Scientist: The target is an SRPBCC domain-containing protein from Mesorhizobium.

Target sequence: MDRKLVEPDVSDRPHDTRVERVMSASCQAIYRSFTTDWEGWFALEGALIADPVLNGQLFFVVEHEGKRHPHYGRFLTLEPDRKVELTWLTGTDGTQGAETVLSVDLEPRAGGCTLTLIHRGFYDQEHADHHGKSWEQILAGLDKRLTN

Starting binder: RDLFDLPDVDDPGYAVFRRFVENQVSLLRSALEEDESLSPETRARYRRDIDLLIRSLRDFFRDPDFTSFV

In silico complex, binder last:
Amino acid sequence: MDRKLVEPDVSDRPHDTRVERVMSASCQAIYRSFTTDWEGWFALEGALIADPVLNGQLFFVVEHEGKRHPHYGRFLTLEPDRKVELTWLTGTDGTQGAETVLSVDLEPRAGGCTLTLIHRGFYDQEHADHHGKSWEQILAGLDKRLTN
Amino acid sequence: RDLFDLPDVDDPGYAVFRRFVENQVSLLRSALEEDESLSPETRARYRRDIDLLIRSLRDFFRDPDFTSFV
């Protein structure tokens, strides 16, 4: 049974960040990475719950520099190989318990895919900017993984 | 005793995470108890997911490496 798309109200959390990157990986490979294939590039192996349907649950643990970080949310818009939108919650130093919105738009290009990421719903611009810088590094790592 | 008996931590991110885990575990347990149409594979997956969620909540208290990602 499909449910209606209900996005979080982020009007009281208006800060966002935008990252654009021309990826060498295909839009299909990137789409799978942001829906079903989180393990190995972001999610710790064995620490993923992903049900990529409208309002399906996303939960995973990231291990970085010996530390573990929960990430959780729900899928919103899903357009195969074209768009993934999901909510994104992390701990105190991340989204501070706020339900942010991550939108990844994919445009096919000769030899790759143009990826546009918008992450919105932050309480302040410092946290939004930090996530944007992190996403730049994470996306470069994803592209290397998907093309090597 | 289970995860619901853990002490409250004065951390807003933890409070939201605890509620998420509690809600998801409750939904999965209700499905396992009430939905006779679930396949054995789905039942096993739900049990794995419950275990993962509970371990992740408990790791917040006990694992010095369990922190918010920046």

All structures and outcomes here are computed predictions, untested by experiment.

The first trial is Q24L, in the binder's first helix, where glutamine rests against target Q57. How does its predicted affinity compare with the starting design's?

Colleague: It outperforms it and becomes the baseline. Leucine keeps the Q57 contact, although binder T67 loses a backbone hydrogen bond to target H69. A nonpolar side chain is probably easier to bury here.

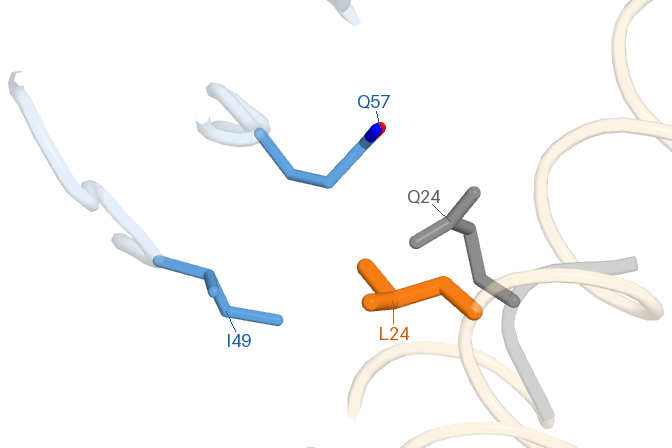
Q24L beside target I49 and Q57, with the old side chain gray, the new one orange and target residues blue. Dashes in these pictures mark polar contacts in a single prediction; some don't hold up in repeat predictions, and the text doesn't count them.

Scientist: In F20Y/F69N, first-helix F20 lies against target F59 and Y72, while F69, in the binder's tail, meets target F42, H69 and H71. Does the modelled grip tighten?

Colleague: Seemingly not; it stays similar, so the baseline stands. Y20 keeps the aromatic contacts and hydrogen-bonds to target Q57 and the L58 backbone. N69 trades F42 and H71 for a backbone bond to target G94. Gains and losses may cancel.

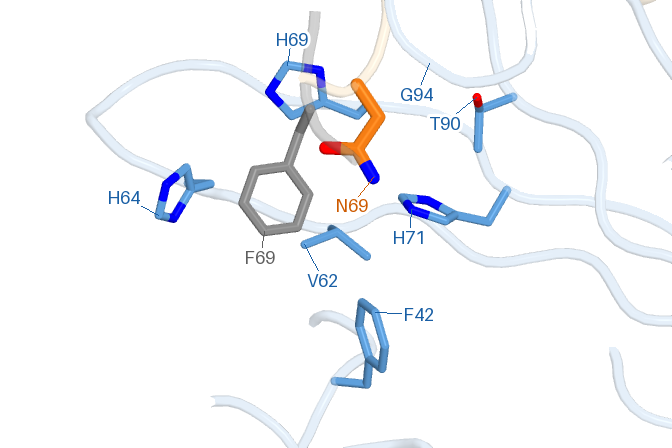
F69N among target F42, H69, H71 and G94.

Scientist: S68H replaces a tail serine that makes a backbone hydrogen bond with target H69. Which way does predicted binding move?

Colleague: Sharply downward, so we keep serine. Histidine finds no steady contact, perhaps because its bulky ring cannot fit where the tail approaches the target.

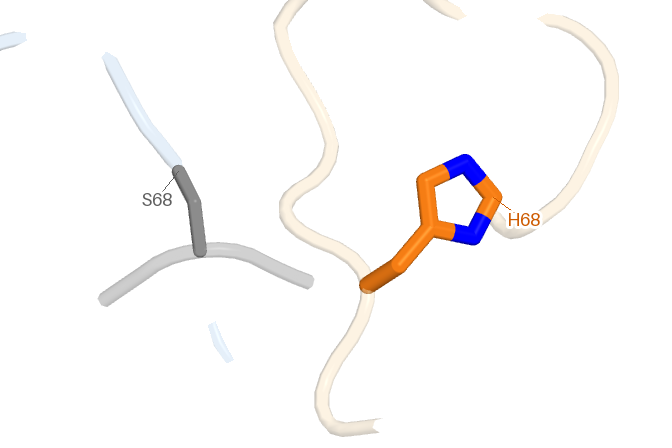
S68H, with the old binder overlaid on the new pose and no target residue near enough to draw.

Scientist: D49E lengthens a second-helix side chain that leans on target I49. What is the predicted effect on binding?

Colleague: None. Glutamate leans on I49 too, so the extra length seems to add little. Aspartate stays.

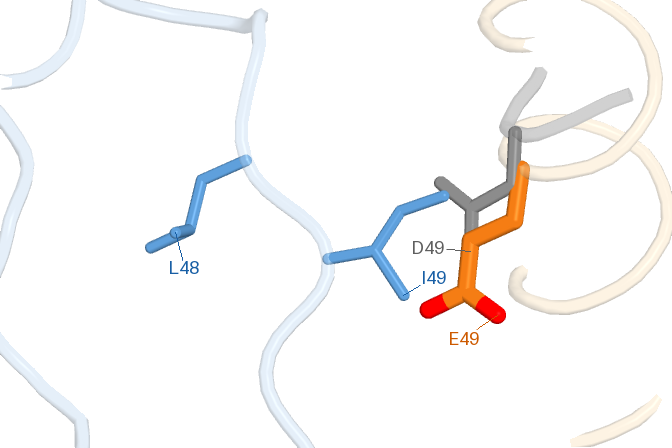
D49E beside target L48 and I49.

Scientist: First-helix V16 touches target Y72 and G97. How does V16S change the expected affinity?

Colleague: It probably raises it, and this becomes the baseline. Serine hydrogen-bonds to Y72 and the G97 backbone. Its small hydroxyl-bearing side chain appears to satisfy polar groups that valine could only cover.

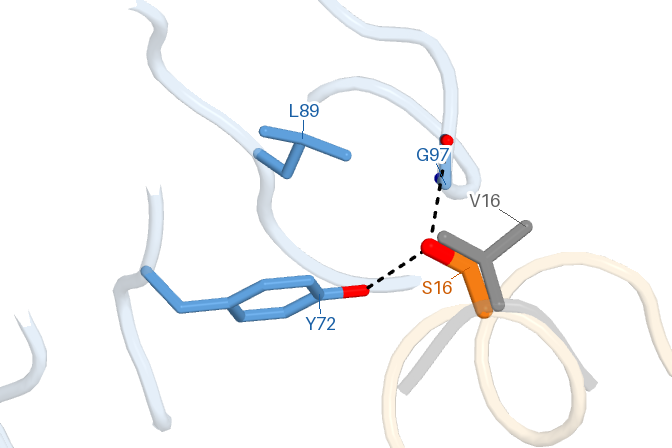
V16S near target Y72, L89 and G97.

Scientist: First-helix G13 grazes target Y72, Q96 and G97, and tail V70 sits against target H131 and S134. G13A/V70I: keep or toss?

Colleague: Keep both; predicted binding improves. A13 nestles against target G91 and Q96, while I70 only brushes target S134 and I138, and binder D59 loses its salt bridge to target R68. Alanine may fill a gap and steady the helix, but neither mutation is isolated.

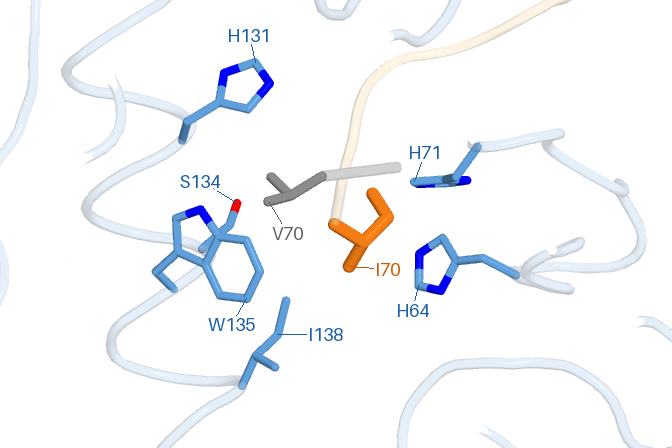
V70I near target H131, S134 and I138.

Scientist: D65N removes a charge from a tail residue that skims target K67 and H69. How does its computed affinity compare with the baseline's?

Colleague: It matches closely, so D65 remains. Asparagine makes a backbone-to-backbone hydrogen bond with target R68. The charge seems dispensable at such a marginal contact.

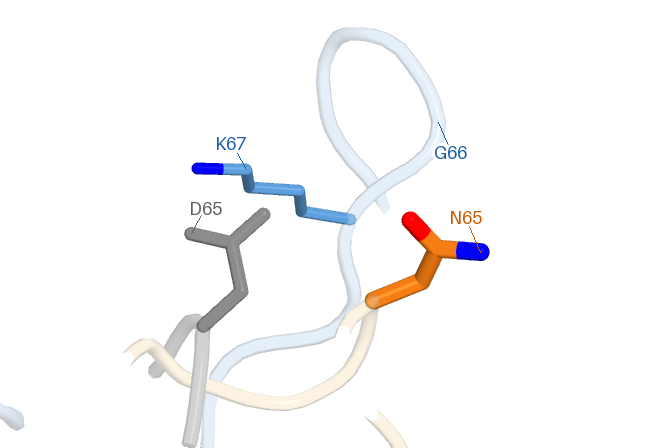
D65N near target G66 and K67, with the old binder overlaid on the new pose.

Scientist: I70L alters the terminal residue that brushes target S134 and I138. Is the variant predicted to hold on more tightly?

Colleague: Apparently not; the grip is much the same, and isoleucine stays. Leucine settles against target W88, H131, S134, W135 and I138, and binder D63 gains a salt bridge to target K67. These richer contacts don't explain the flat result.

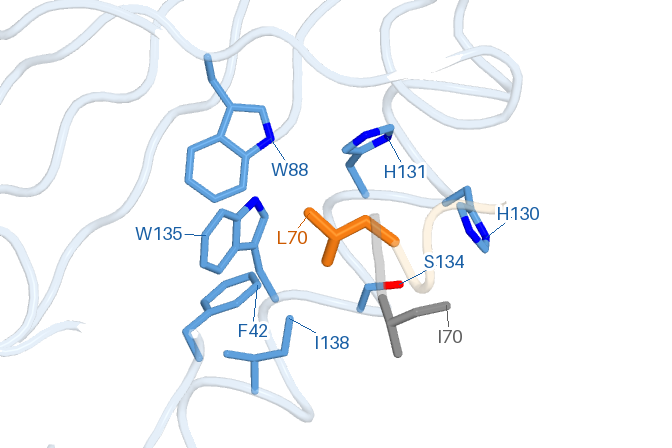
I70L among target W88, H131, S134, W135 and I138.

Scientist: S16V/D49L replaces the serine bonded to target Y72 and G97, and the aspartate against target I49. What direction does modelled binding take?

Colleague: Steeply downward, so neither is kept. V16 touches Y72 without those hydrogen bonds. L49 still meets I49, but binder L52 no longer does, and binder R55 sits near the like-charged target R68. Losing serine probably hurts, given its earlier benefit, though leucine may contribute.

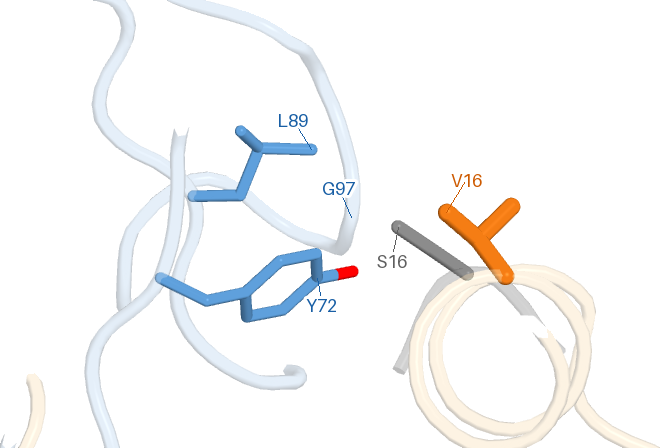
S16V near target Y72, L89 and G97.

Scientist: In F20M/F66K, F20 contacts target Q57, F59 and Y72, and tail F66 covers target P70, T90 and G91. What is the predicted consequence for binding, briefly?

Colleague: A large decline, and both are dropped. M20 loses Q57, K66 merely grazes target T92, and binder S16 loses its bond to Y72. Flexible methionine may fit between the target's rings less well than phenylalanine, but lysine could also be responsible.

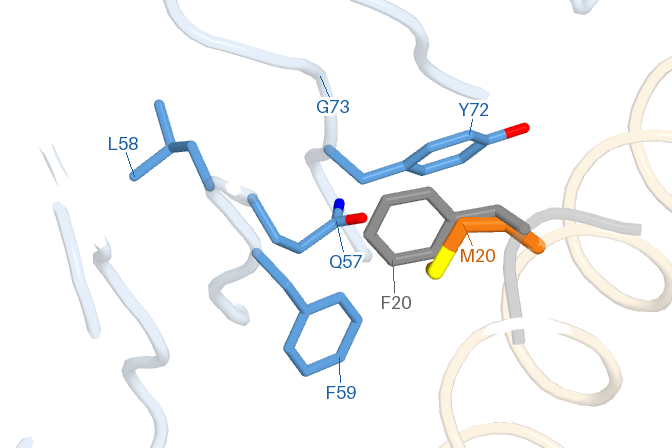
F20M beside target Q57, F59 and Y72.

Scientist: F66Q/F69Y changes that same F66, along with F69, which now rests on target I138. What happens to predicted affinity?

Colleague: Probably nothing, so the baseline holds. Q66 hardly reaches target T92, and Y69 only skims target D93. Giving up the old contacts costs little, suggesting that neither is an anchor.

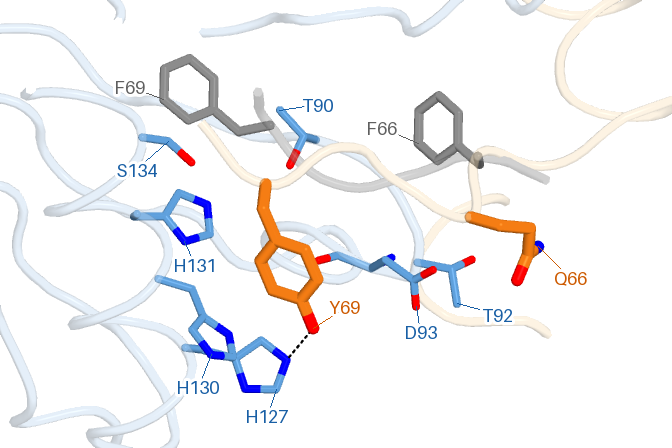
F66Q/F69Y near target T90, T92 and D93.

Scientist: D49G removes the side chain lying against target I49. Keep or toss?

Colleague: Toss; computed binding worsens. Glycine scarcely touches I49 and may also loosen the helix. Since glutamate is tolerated, having a side chain seems to matter more than its exact length.

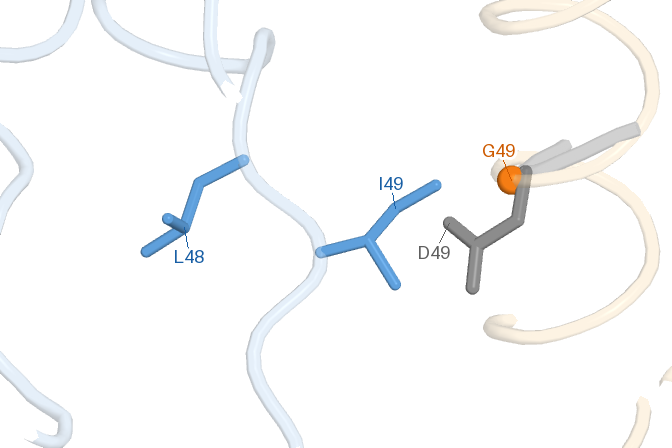
D49G beside target L48 and I49.

Scientist: L24Q restores glutamine where leucine now touches both target I49 and Q57. How does it compare with the baseline in predicted affinity?

Colleague: It falls short, so leucine stays. Glutamine keeps Q57 but loses I49. Together with the first trial, this suggests that the patch prefers a hydrophobic partner.

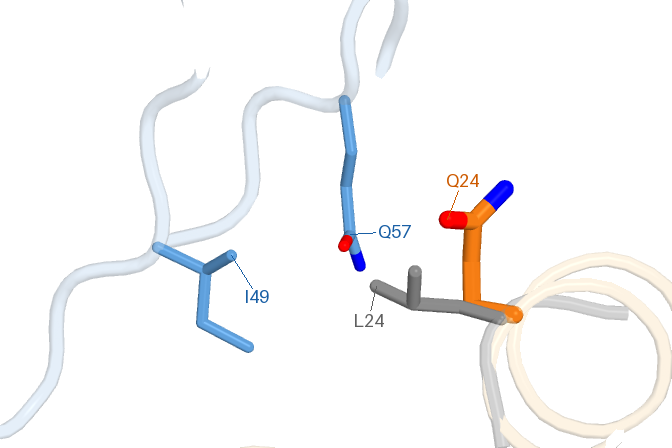
L24Q beside target I49 and Q57.

Scientist: In F17D/I70L, first-helix F17 lies against target F59, P70 and Y72, with a backbone hydrogen bond involving Y72, and I70 makes its light terminal contacts. Does the modelled hold strengthen?

Colleague: Seemingly not; it weakens greatly, and the pair is dropped. There is no reliable pose from which to read contacts. I70L alone is neutral, so the likely cause is aspartate bringing a charge onto a hydrophobic surface.

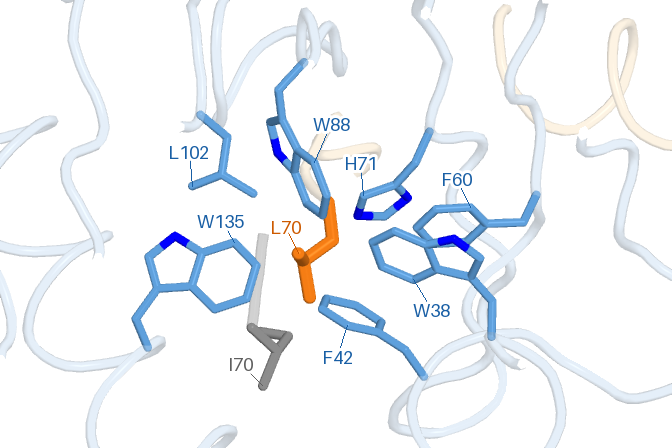
I70L near target F42, W88 and W135, with the variant overlaid on the earlier design's pose.

Scientist: S56T/F69Y alters a second-helix serine touching target F59, and the phenylalanine on target I138. Does expected binding go up or down?

Colleague: Neither, and the baseline stands. T56 still touches F59, and Y69 moves to target H69. Binder D59 regains its salt bridge to target R68, while binder F66 leaves target P70. Threonine seems to fit, and the tail's rearrangement appears to matter little.

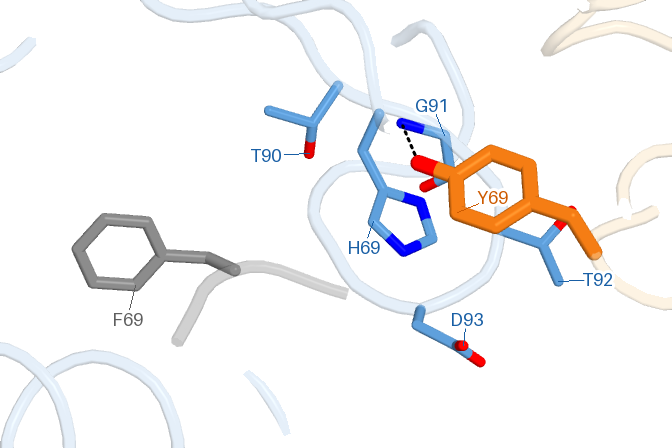
F69Y near target H69, T92 and D93, with the old binder overlaid on the new pose.

Scientist: F17N/L52V changes the phenylalanine on target F59, P70 and Y72, plus a second-helix leucine against target A47, I49 and F59. In short, what is predicted for binding?

Colleague: A steep decline, so neither is retained. The binder's placement becomes too uncertain to assign contacts. Polar asparagine may suit position 17 as poorly as aspartate seems to, but shortening L52 could hurt too.

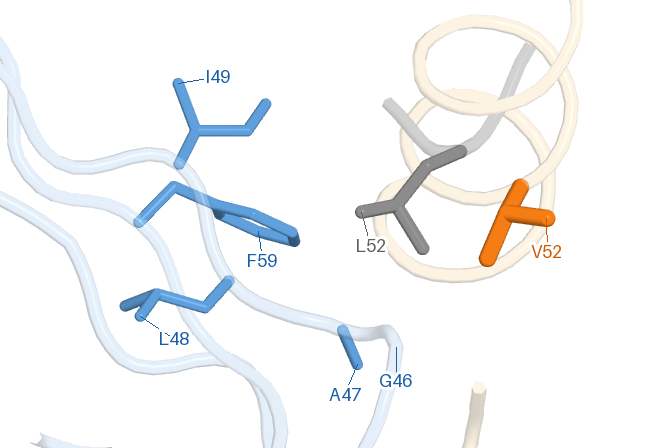
L52V near target A47, I49 and F59, with the variant overlaid on the earlier design's pose.

Scientist: F17L/T67P pairs another replacement of F17 with a change at tail T67, which touches target H69 and shares a backbone hydrogen bond with it. How does computed affinity change?

Colleague: It probably stays level, leaving the baseline in place. L17 loses F59 but keeps P70, Y72 and the backbone bond. P67 touches H69 without the hydrogen bond, and binder D63 pairs with target K67. Position 17 seems to need hydrophobic bulk, though not necessarily a ring.

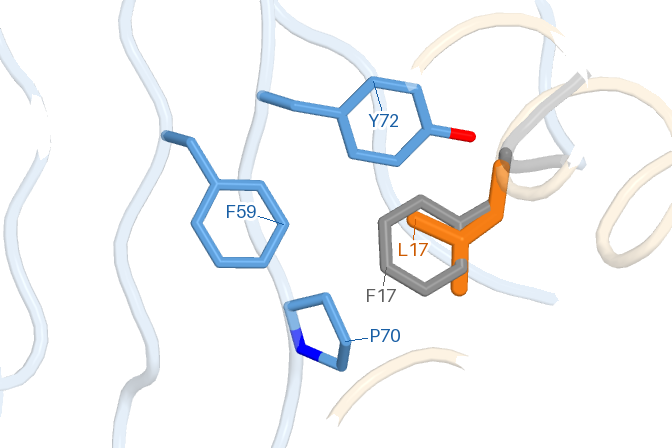
F17L beside target F59, P70 and Y72.

Scientist: F17L/F66Q replaces both the phenylalanine on target F59, P70 and Y72 and the one on target P70, T90 and G91. Keep or toss?

Colleague: Keep; predicted binding improves, making this the baseline. L17 again holds P70 and Y72, Q66 just brushes target T92 and D93, and binder D63 forms its salt bridge with target K67. Each mutation, and that bridge, has also appeared in a neutral variant, so the contacts don't explain the gain.

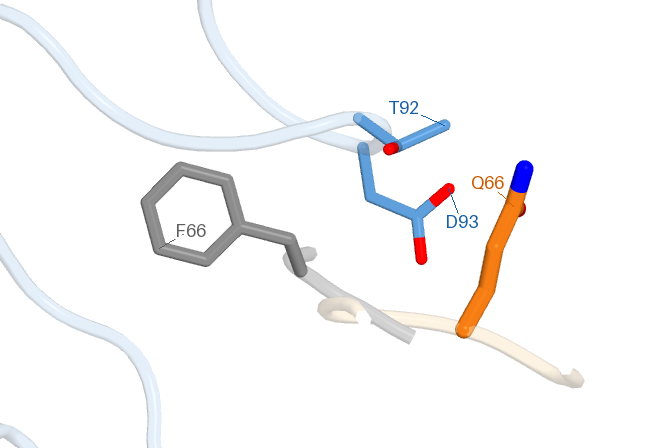
F66Q near target T92 and D93, with the old binder overlaid on the new pose.

Scientist: Which design is best overall?

Colleague: That last one, carrying G13A/V16S/F17L/Q24L/F66Q/V70I. It is predicted to bind far better than the starting design, with a confidently modelled interface.

Final binder: RDLFDLPDVDDPAYASLRRFVENLVSLLRSALEEDESLSPETRARYRRDIDLLIRSLRDFFRDPDQTSFI

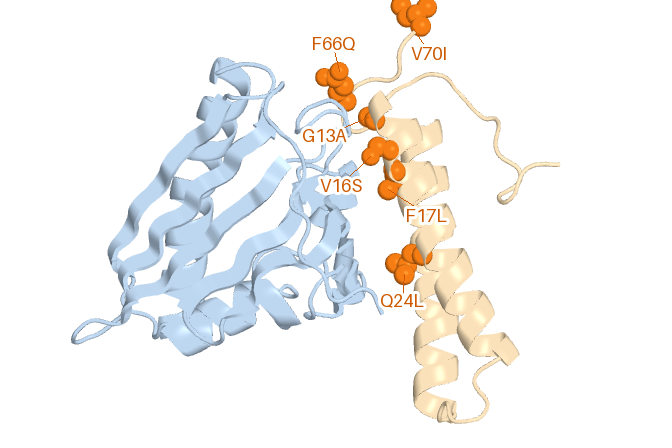
The whole final complex, with the target pale blue, the binder pale orange and the side chains that differ from the start as orange spheres.

Scientist: What does this target want from a binder?

Colleague: The predictions favor two helices covering target I49, Q57, F59, P70 and Y72. On the binder's first helix, they favor serine at 16 for hydrogen bonds to target Y72 and G97, leucine or phenylalanine at 17, an aromatic ring at 20 and leucine at 24. Alanine at 13 fits against target G91 and Q96, though its benefit is not isolated.

On the second helix, L52 and L53 cover target I49 and F59, aspartate or glutamate serves at 49, and serine or threonine fits at 56. Beyond them, binder F60 meets target G91, and binder D63 pairs with target K67.

The predictions argue against polar or charged residues at 17, valine at 16, glutamine at 24, glycine at 49 and histidine at 68. F20M/F66K and L52V also call for caution, although the individual mutations are not tested alone. Much of the tail tolerates change, and extra contacts there do not reliably improve predicted binding.